Researcher: What surface of the target does this minibinder cover?

Modeller: It covers hydrophobic patches on both lobes of cardiac and slow skeletal muscle troponin C, rich in methionine, leucine and phenylalanine and bordered by acidic residues. The binder has 63 residues in three helices. All structures and binding changes here come from a computational model assessing predicted interfaces, and none is measured.

Researcher: The target sequence is: MDDIYKAAVEQLTEEQKNEFKAAFDIFVLGAEDGCISTKELGKVMRMLGQNPTPEELQEMIDEVDEDGSGTVDFDEFLVMMVRCMKDDSKGKSEEELSDLFRMFDKNADGYIDLEELKIMLQATGETITEDDIEELMKDGDKNNDGRIDYDEFLEFMKGVE

The starting binder is: SRRRRRRLYLLIQLFRAQYFGSFSYRFRYALRIAYAAARVGREDGEEPIDVLLRFARAVRRRQ

This is the structural model for those sequences.
């Protein structure tokens, strides 16, 4: 376990720890020991639409289970979350966001269509009006052309944190 | 608004998880998605697991 991540965990506010605890509780829902095993991880991954093999699940646990306990408790989860957030190094994070932008830029013209984002967001069951979409993308659509370019997308994704 | 931004972020990350399945990315995205769902649920007083299920279903229908 890297000491720099453990030190960063100590710098977390109680509010931040509470948010991470709520995320942790998603994984341990129904677990008798309150820890994440391959069983709990598999449940969450399937909720996300994935179907990892037992071997893949074990590799995910092993990546973060430096003590070899076979499970992830909350303290280990906190280190994981901090590591995940800090390992969004500028190079890796920007490369990942560029790939994500290309996924939404379906016609490869350098823009994401706001109408597509609106349709996807409405499918979550949110009640969203035209005014809501315009307000949501006000900072992201600085040209008022109904589209978002890569720089605006980057600003949006980084500003959420 | 910040509320709408967090929901869009969660939705985008769920789409990313469907399309990019490398081992290293899948676990990190699950962590980010869980965190994003927890933040959305906190704003609305909704349980994070319920937020996650609702958004994940919307993403699957889009496929």
């Amino acid at each position: 376990m890297d000491d720099i991540y453990k030190a960063a965990v100590e710098q977390l506010t109680e509010e931040q720890k509470n948010e991470f605890k709520a995320a942790f509780d998603i994984f341990v829902l129904g677990a008798e020991d309150g820890c994440i095993s391959t069983k709990e991880l598999g449940k969450v991954m399937r909720m996300l639409g994935q179907n990892p093999t037992p071997e893949e699940l074990q590799e995910m646990i092993d990546e973060v289970d430096e003590d070899g306990s076979g499970t992830v408790d909350f303290d280990e989860f906190l280190v994981m979350m901090v590591r995940c957030m800090k390992d969004d190094s500028k190079g890796k994070s920007e490369e990942e966001l560029s790939d994500l932008f290309r996924m939404f830029d379906k016609n490869a013209d350098g823009y994401i269509d706001l109408e597509e984002l609106k349709i996807m967001l409405q499918a979550t069951g949110e009640t969203i009006t035209e005014d809501d979409i315009e307000e949501l993308m006000k900072d992201g659509d600085k040209n008022n052309d109904g589209r978002i370019d890569y720089d605006e997308f980057l600003e949006f994704m980084k500003g959420v944190e | 608004s910040r509320r709408r931004r967090r929901r869009l972020y969660l939705l985008i990350q769920l789409f990313r998880a469907q399309y990019f399945g490398s081992f290293s990315y899948r676990f990190r995205y699950a962590l980010r998605i869980a965190y994003a769902a927890a933040r959305v649920g906190r704003e609305d007083g909704e349980e994070p697991i319920d937020v996650l299920l609702r958004f994940a279903r919307a993403v699957r229908r889009r496929q």

Each mutant is made from, and compared with, the best design so far, which we call the template. What does Pro48Phe do in the binder's third helix?

Modeller: It is predicted to destabilize the complex severely, so proline stays. In the template, Pro48 rests against target Ile26, whereas the mutant cannot be placed reliably on the target. The large ring may not fit where the compact proline sits, but there are no dependable new contacts to confirm that.

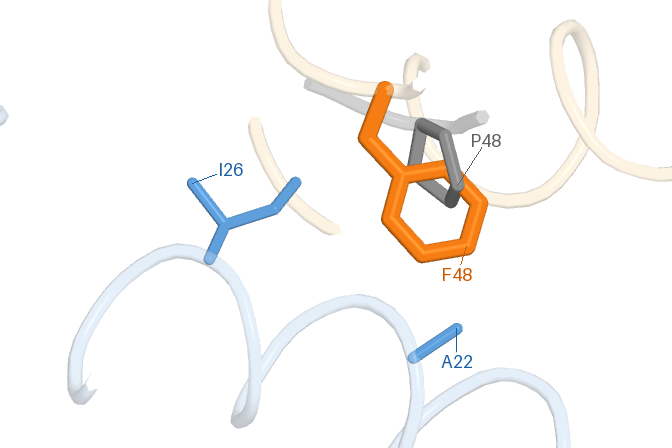
Pro48Phe is shown with target Ala22 and Ile26, with the old side chain gray, the new one orange and target residues blue. Throughout, dashed lines are the polar contacts of just the one model drawn; some don't hold up in repeat predictions, and the text doesn't count them.

Researcher: What about Tyr25Glu, in the second helix?

Modeller: Predicted binding is essentially unchanged, and the template stands. The tyrosine lies against target Glu96, and glutamate puts a negative charge beside that same acid. Like charges repel, but contacts elsewhere are both gained and lost, and no net penalty appears.

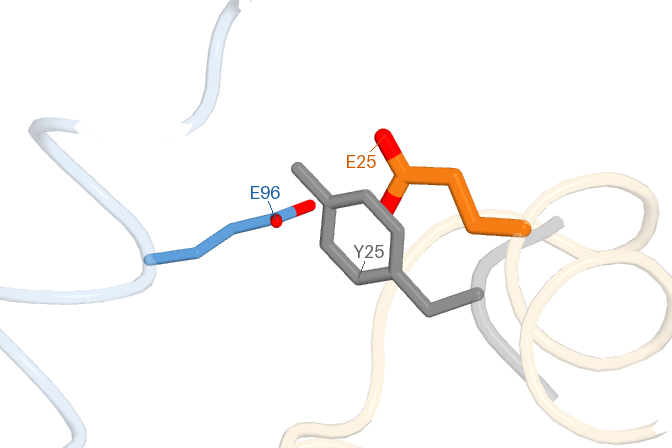
Tyr25Glu is shown with target Glu96.

Researcher: And Ser1Phe, at the binder's N-terminus?

Modeller: The mutant comes out level in the prediction and is not kept. Serine only grazes target Leu136, and phenylalanine only grazes target Asp139. A hydrophobic ring generally pays off when it is buried, and this chain end seems to offer little burial.

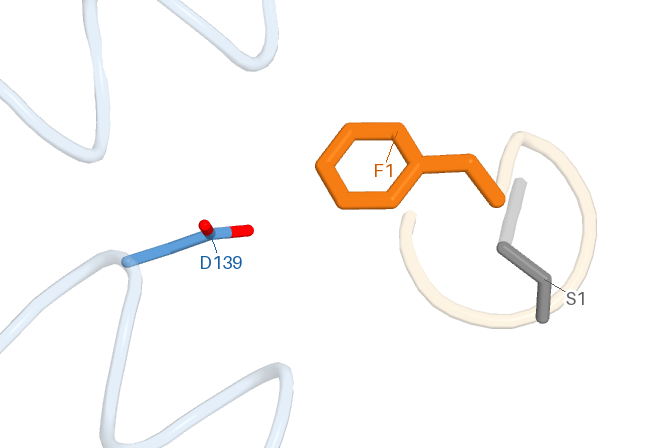
Ser1Phe is shown with target Asp139.

Researcher: How does Phe23Pro fare, at the start of the second helix?

Modeller: It is predicted to stabilize the complex, and this mutant becomes the template. Phenylalanine contacts target Met60, while proline sits against Glu56 and Glu59 as well as Met60. Next door, binder Ser24 gains a hydrogen bond to target Glu63. Proline disrupts the middle of a helix but often suits its first turn, so it may set the backbone in a shape that fits this edge of the target.

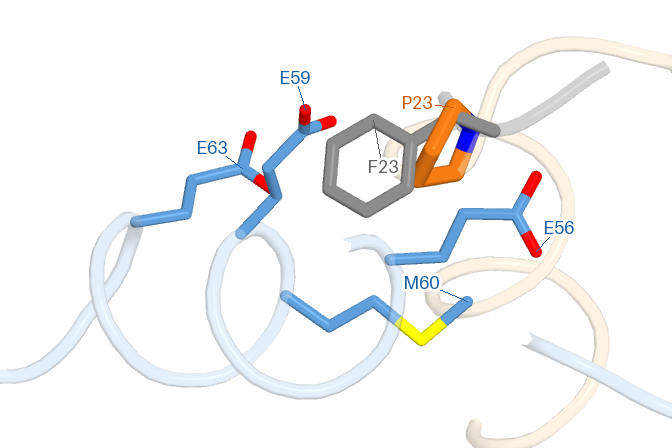
Phe23Pro is shown with target Glu56, Glu59, Met60 and Glu63.

Researcher: What happens with Arg42Tyr, toward the other end of that helix?

Modeller: Predicted binding is reduced, so arginine stays. Arg42 forms salt bridges with target Glu15 and Glu19, whereas tyrosine merely leans on target Asn18 and Glu19. Binder Arg6 picks up a bridge to Glu19, apparently without making up the loss. This acidic patch seems to prefer a positive partner to a neutral ring.

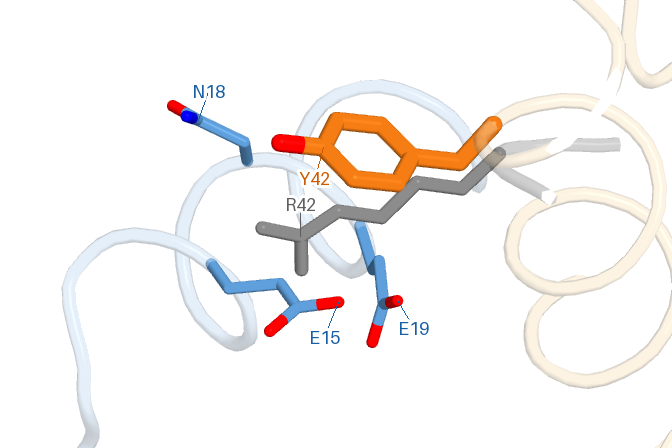
Arg42Tyr is shown with target Glu15, Asn18 and Glu19.

Researcher: And Ala17Leu, in the first helix?

Modeller: It outperforms the template in silico and is carried forward. Alanine offers a backbone hydrogen bond to target Gln50, while leucine lays its side chain against target Leu48 and Gln50. Binder Arg16 also gains a salt bridge to target Asp88, though a little packing is lost elsewhere. The likely explanation is that leucine reaches nonpolar surface that alanine is too short to cover.

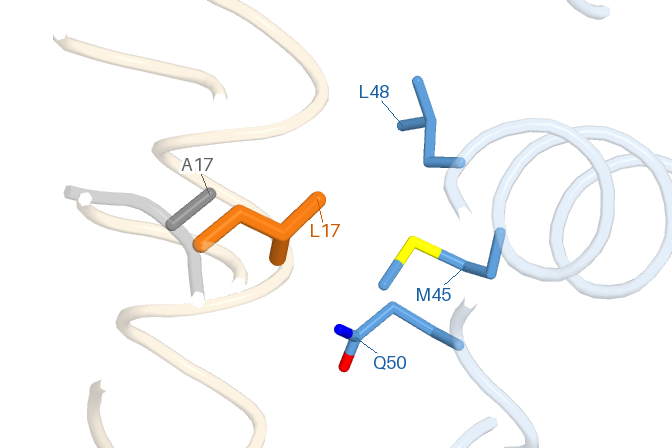
Ala17Leu is shown with target Met45, Leu48 and Gln50.

Researcher: What does Ile12Leu do, in the same helix?

Modeller: It leaves predicted binding about where it is, and isoleucine is retained. Ile12 touches target Met157, and leucine adds target Phe104, Phe153 and Phe156, while binder Arg32 loses contact with target Met85. Either isomer appears to serve in this hydrophobic pocket, so a longer list of neighbours need not mean a better interface.

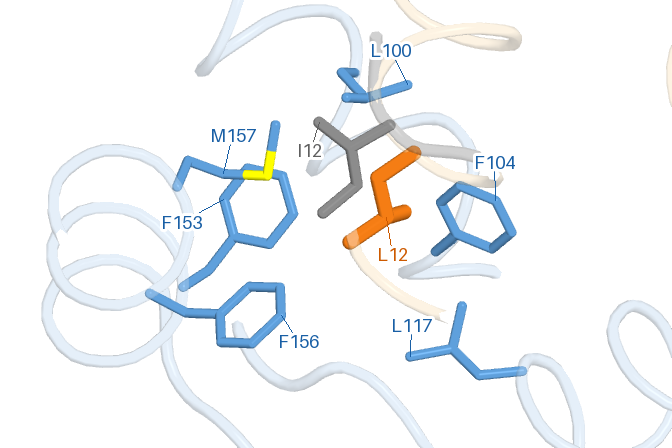
Ile12Leu is shown with target Leu100, Phe104, Leu117, Phe153, Phe156 and Met157.

Researcher: What about Arg32Glu in the second helix together with Phe55Val in the third?

Modeller: The pair comes out behind in the prediction and is dropped. Arg32 lies along target Cys84, Met85 and Asp88, with a hydrogen bond to the Cys84 backbone and a salt bridge to Asp88. Glutamate replaces all that with a like charge near Asp88. Valine keeps Phe55's contact with target Thr124 but loses Glu126, and binder Pro23 loses its packing too. Either mutation, or both, could be responsible.

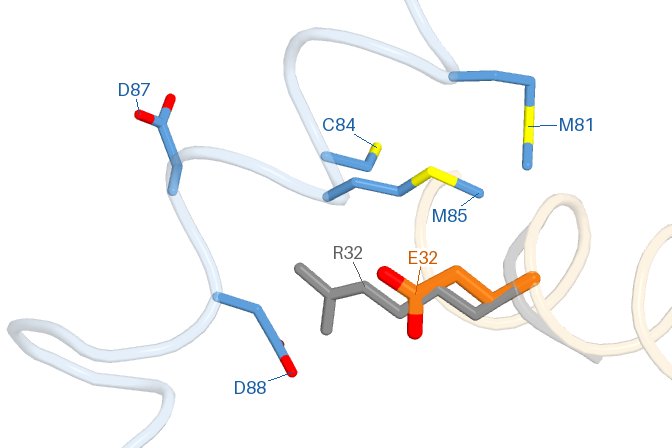
Arg32Glu is shown with target Met81, Cys84, Met85, Asp87 and Asp88.

Researcher: And Arg4Ala in the first helix, combined with Tyr25Arg?

Modeller: Predicted binding is improved, and both mutations enter the template. Arg4 has a salt bridge to target Asp132 and a hydrogen bond to the backbone of target Thr127. Alanine gives these up and nestles against target Leu136. Tyr25 has no consistent partner at this stage, while arginine there pairs with target Asp99. Binder Ile12 also gains contact with target Phe153. Because the mutations arrive together, neither can take the credit alone.

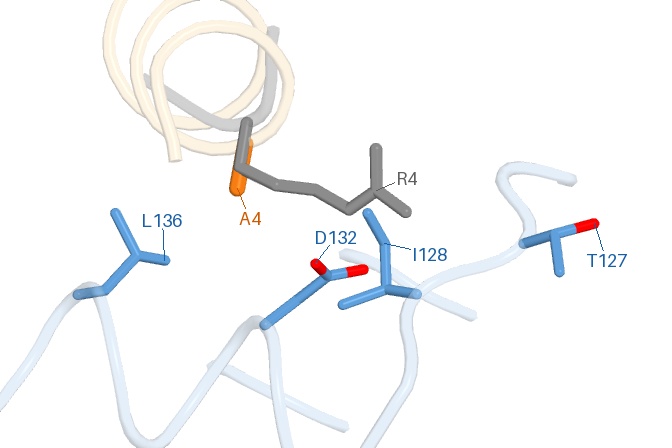
Arg4Ala is shown with target Thr127, Ile128, Asp132 and Leu136.

Researcher: How does Ile49Leu compare, in the third helix?

Modeller: It roughly ties with the template in silico and is not adopted. Isoleucine rests on target Met47, whereas leucine only brushes target Ile26, Leu29 and Met47. Loosening that contact has no evident cost, which suggests it contributes little.

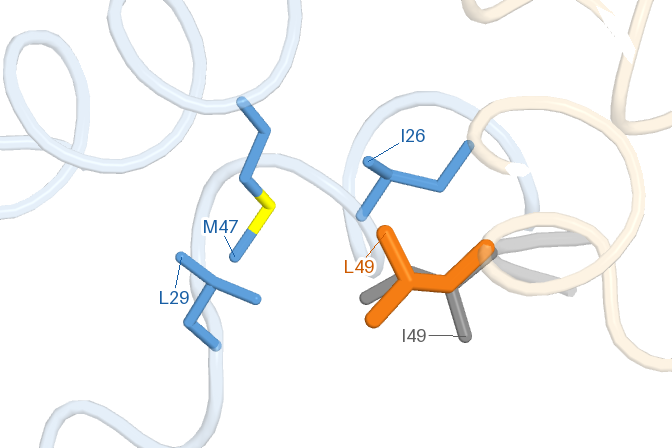
Ile49Leu is shown with target Ile26, Leu29 and Met47.

Researcher: What about Ile49Glu with Phe20Ala, in the loop after the first helix?

Modeller: Predicted binding is unchanged, and so is the template. Phe20 skims target Gln50, and alanine skims target Glu96. Glutamate, like leucine before it, makes only glancing contact, while binder Leu52 picks up target Met47. Both positions look peripheral, although opposing effects could cancel in a double mutant.

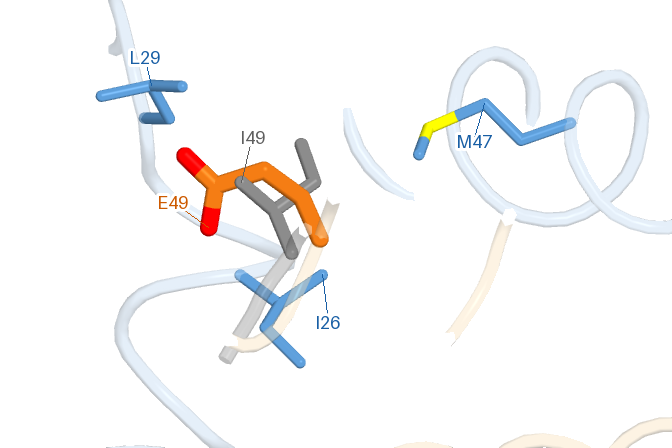
Ile49Glu is shown with target Ile26, Leu29 and Met47.

Researcher: What does Arg32Phe do by itself?

Modeller: It comes out about even in the prediction, so arginine remains. The ring still covers target Cys84, Met85 and Asp88, but without arginine's hydrogen bond and salt bridge. Binder Arg28 also loses its bridge to target Glu63. A positive charge therefore seems optional at binder position 32, perhaps provided that the side chain covers this surface.

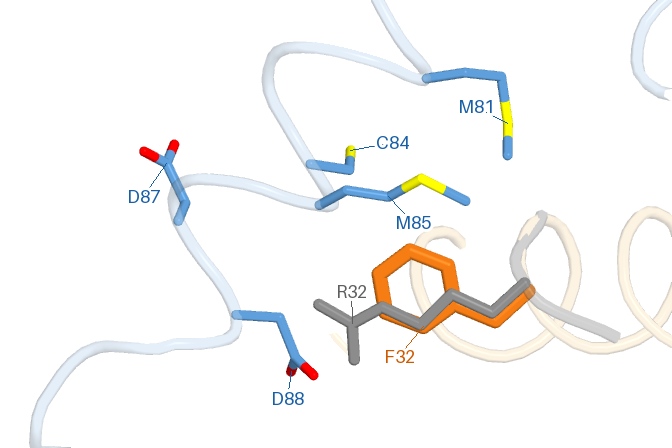
Arg32Phe is shown with target Met81, Cys84, Met85, Asp87 and Asp88.

Researcher: And the charge reversal Arg25Glu?

Modeller: It makes no clear difference to predicted binding and is not kept. The salt bridge to target Asp99 gives way to one with target Lys92, despite the like charge of target Glu96 nearby. Either charge can find a partner here. That hints that Arg4Ala matters in the earlier pair, though no mutant tests it alone.

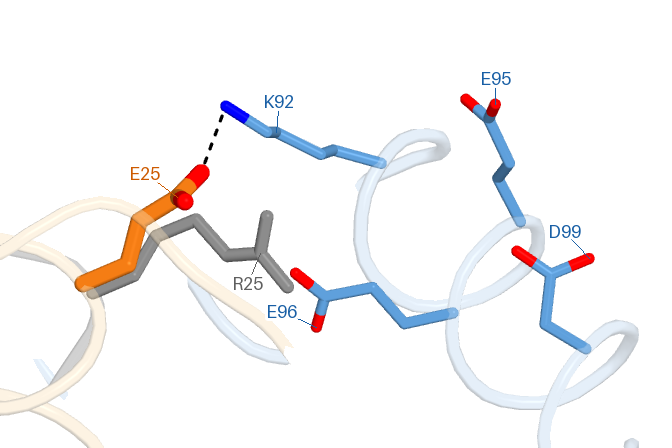
Arg25Glu is shown with target Lys92, Glu95, Glu96 and Asp99.

Researcher: How about Tyr9Phe, in the first helix?

Modeller: The two perform alike in silico, and tyrosine stays. Removing the hydroxyl removes a hydrogen bond to target Asp88, while the ring still meets target Val160. That bond seems to add little, possibly because water can satisfy the same groups.

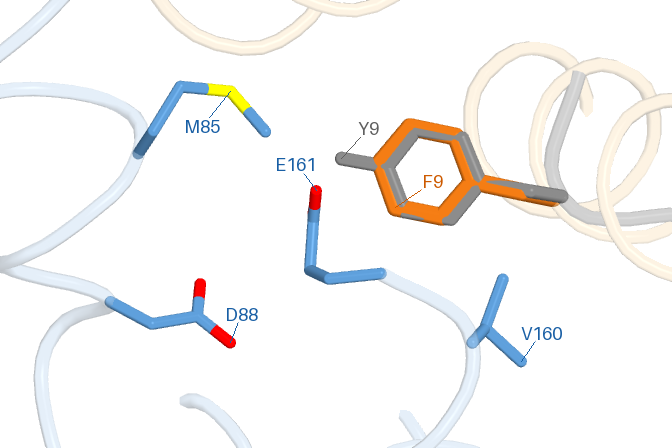
Tyr9Phe is shown with target Met85, Asp88, Val160 and Glu161.

Researcher: And Leu53Met, in the third helix?

Modeller: Predicted binding holds steady, and the template keeps leucine. Both side chains lie against target Met47. They are hydrophobic and similar in size, so they probably do the same job.

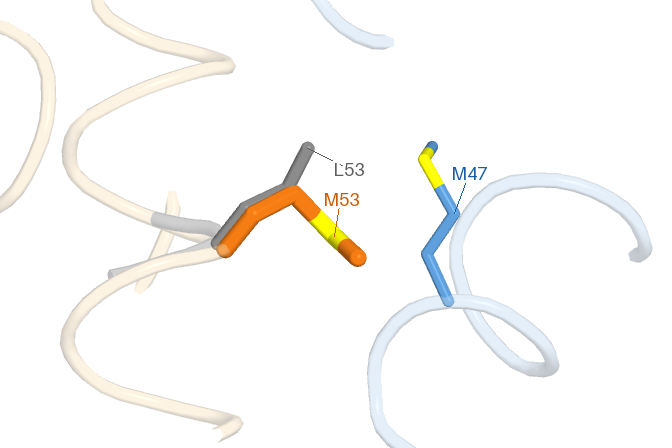
Leu53Met is shown with target Met47.

Researcher: What happens with Ala30Leu and Ala34Arg, both in the second helix?

Modeller: Together they are predicted to destabilize the complex greatly, and neither is kept. In the template, Ala30 lightly touches target Phe27, Met45 and Leu48, and Ala34 fits against target Ala23 and Phe27. The mutant has no trustworthy bound arrangement, so its contacts are unknown. Crowding from either larger side chain, or burial of arginine's charge in a nonpolar patch, could explain the result.

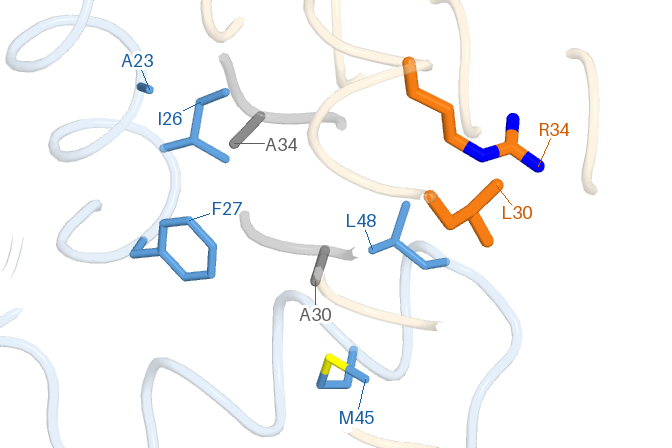
Ala34Arg and Ala30Leu are laid onto the template's pose, with target Ala23, Ile26, Phe27, Met45 and Leu48.

Researcher: Which design is best overall?

Modeller: The one carrying Arg4Ala, Ala17Leu, Phe23Pro and Tyr25Arg. It comes out far ahead of the start in the prediction, with a confidently modelled interface.

Its sequence is: SRRARRRLYLLIQLFRLQYFGSPSRRFRYALRIAYAAARVGREDGEEPIDVLLRFARAVRRRQ

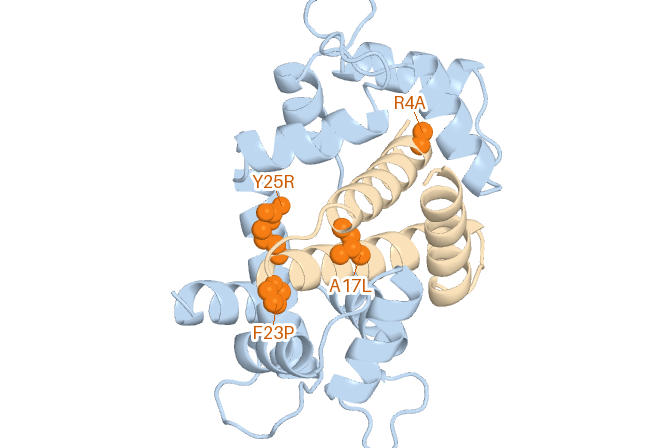
The whole final complex is shown with the target pale blue, the binder pale orange and side chains that differ from the start as orange spheres.

Researcher: So what does this target want from a binder?

Modeller: The predictions favor hydrophobic side chains against both lobes. In the target's C-terminal lobe, binder Leu8, Leu11, Ile12 and Phe15 cover a surface that includes target Phe104, Met120 and Phe156. In the N-terminal lobe, binder Phe27, Leu31 and Tyr35 meet the patch around target Met60, Met80 and Met81. Of these binder positions only 12 is varied, so their importance is inferred from contacts. The clearest single gains come from leucine at binder position 17, reaching target Leu48, and proline at 23, opening the second helix.

At the acidic rim, the predictions favor arginine over tyrosine at binder position 42, facing target Glu19. Other salt bridges look dispensable: binder position 4 does well with alanine alongside Arg25, position 25 accepts either charge, and 32 accepts an aromatic ring. Binder positions 1, 9, 20, 49 and 53 tolerate the replacements tried.

The predictions argue against combining glutamate at 32 with valine at 55. Above all, they favor keeping compact residues where the binder meets target Ala23, Ile26 and Phe27, which means avoiding phenylalanine in place of binder Pro48, and the leucine and arginine pair in place of binder Ala30 and Ala34.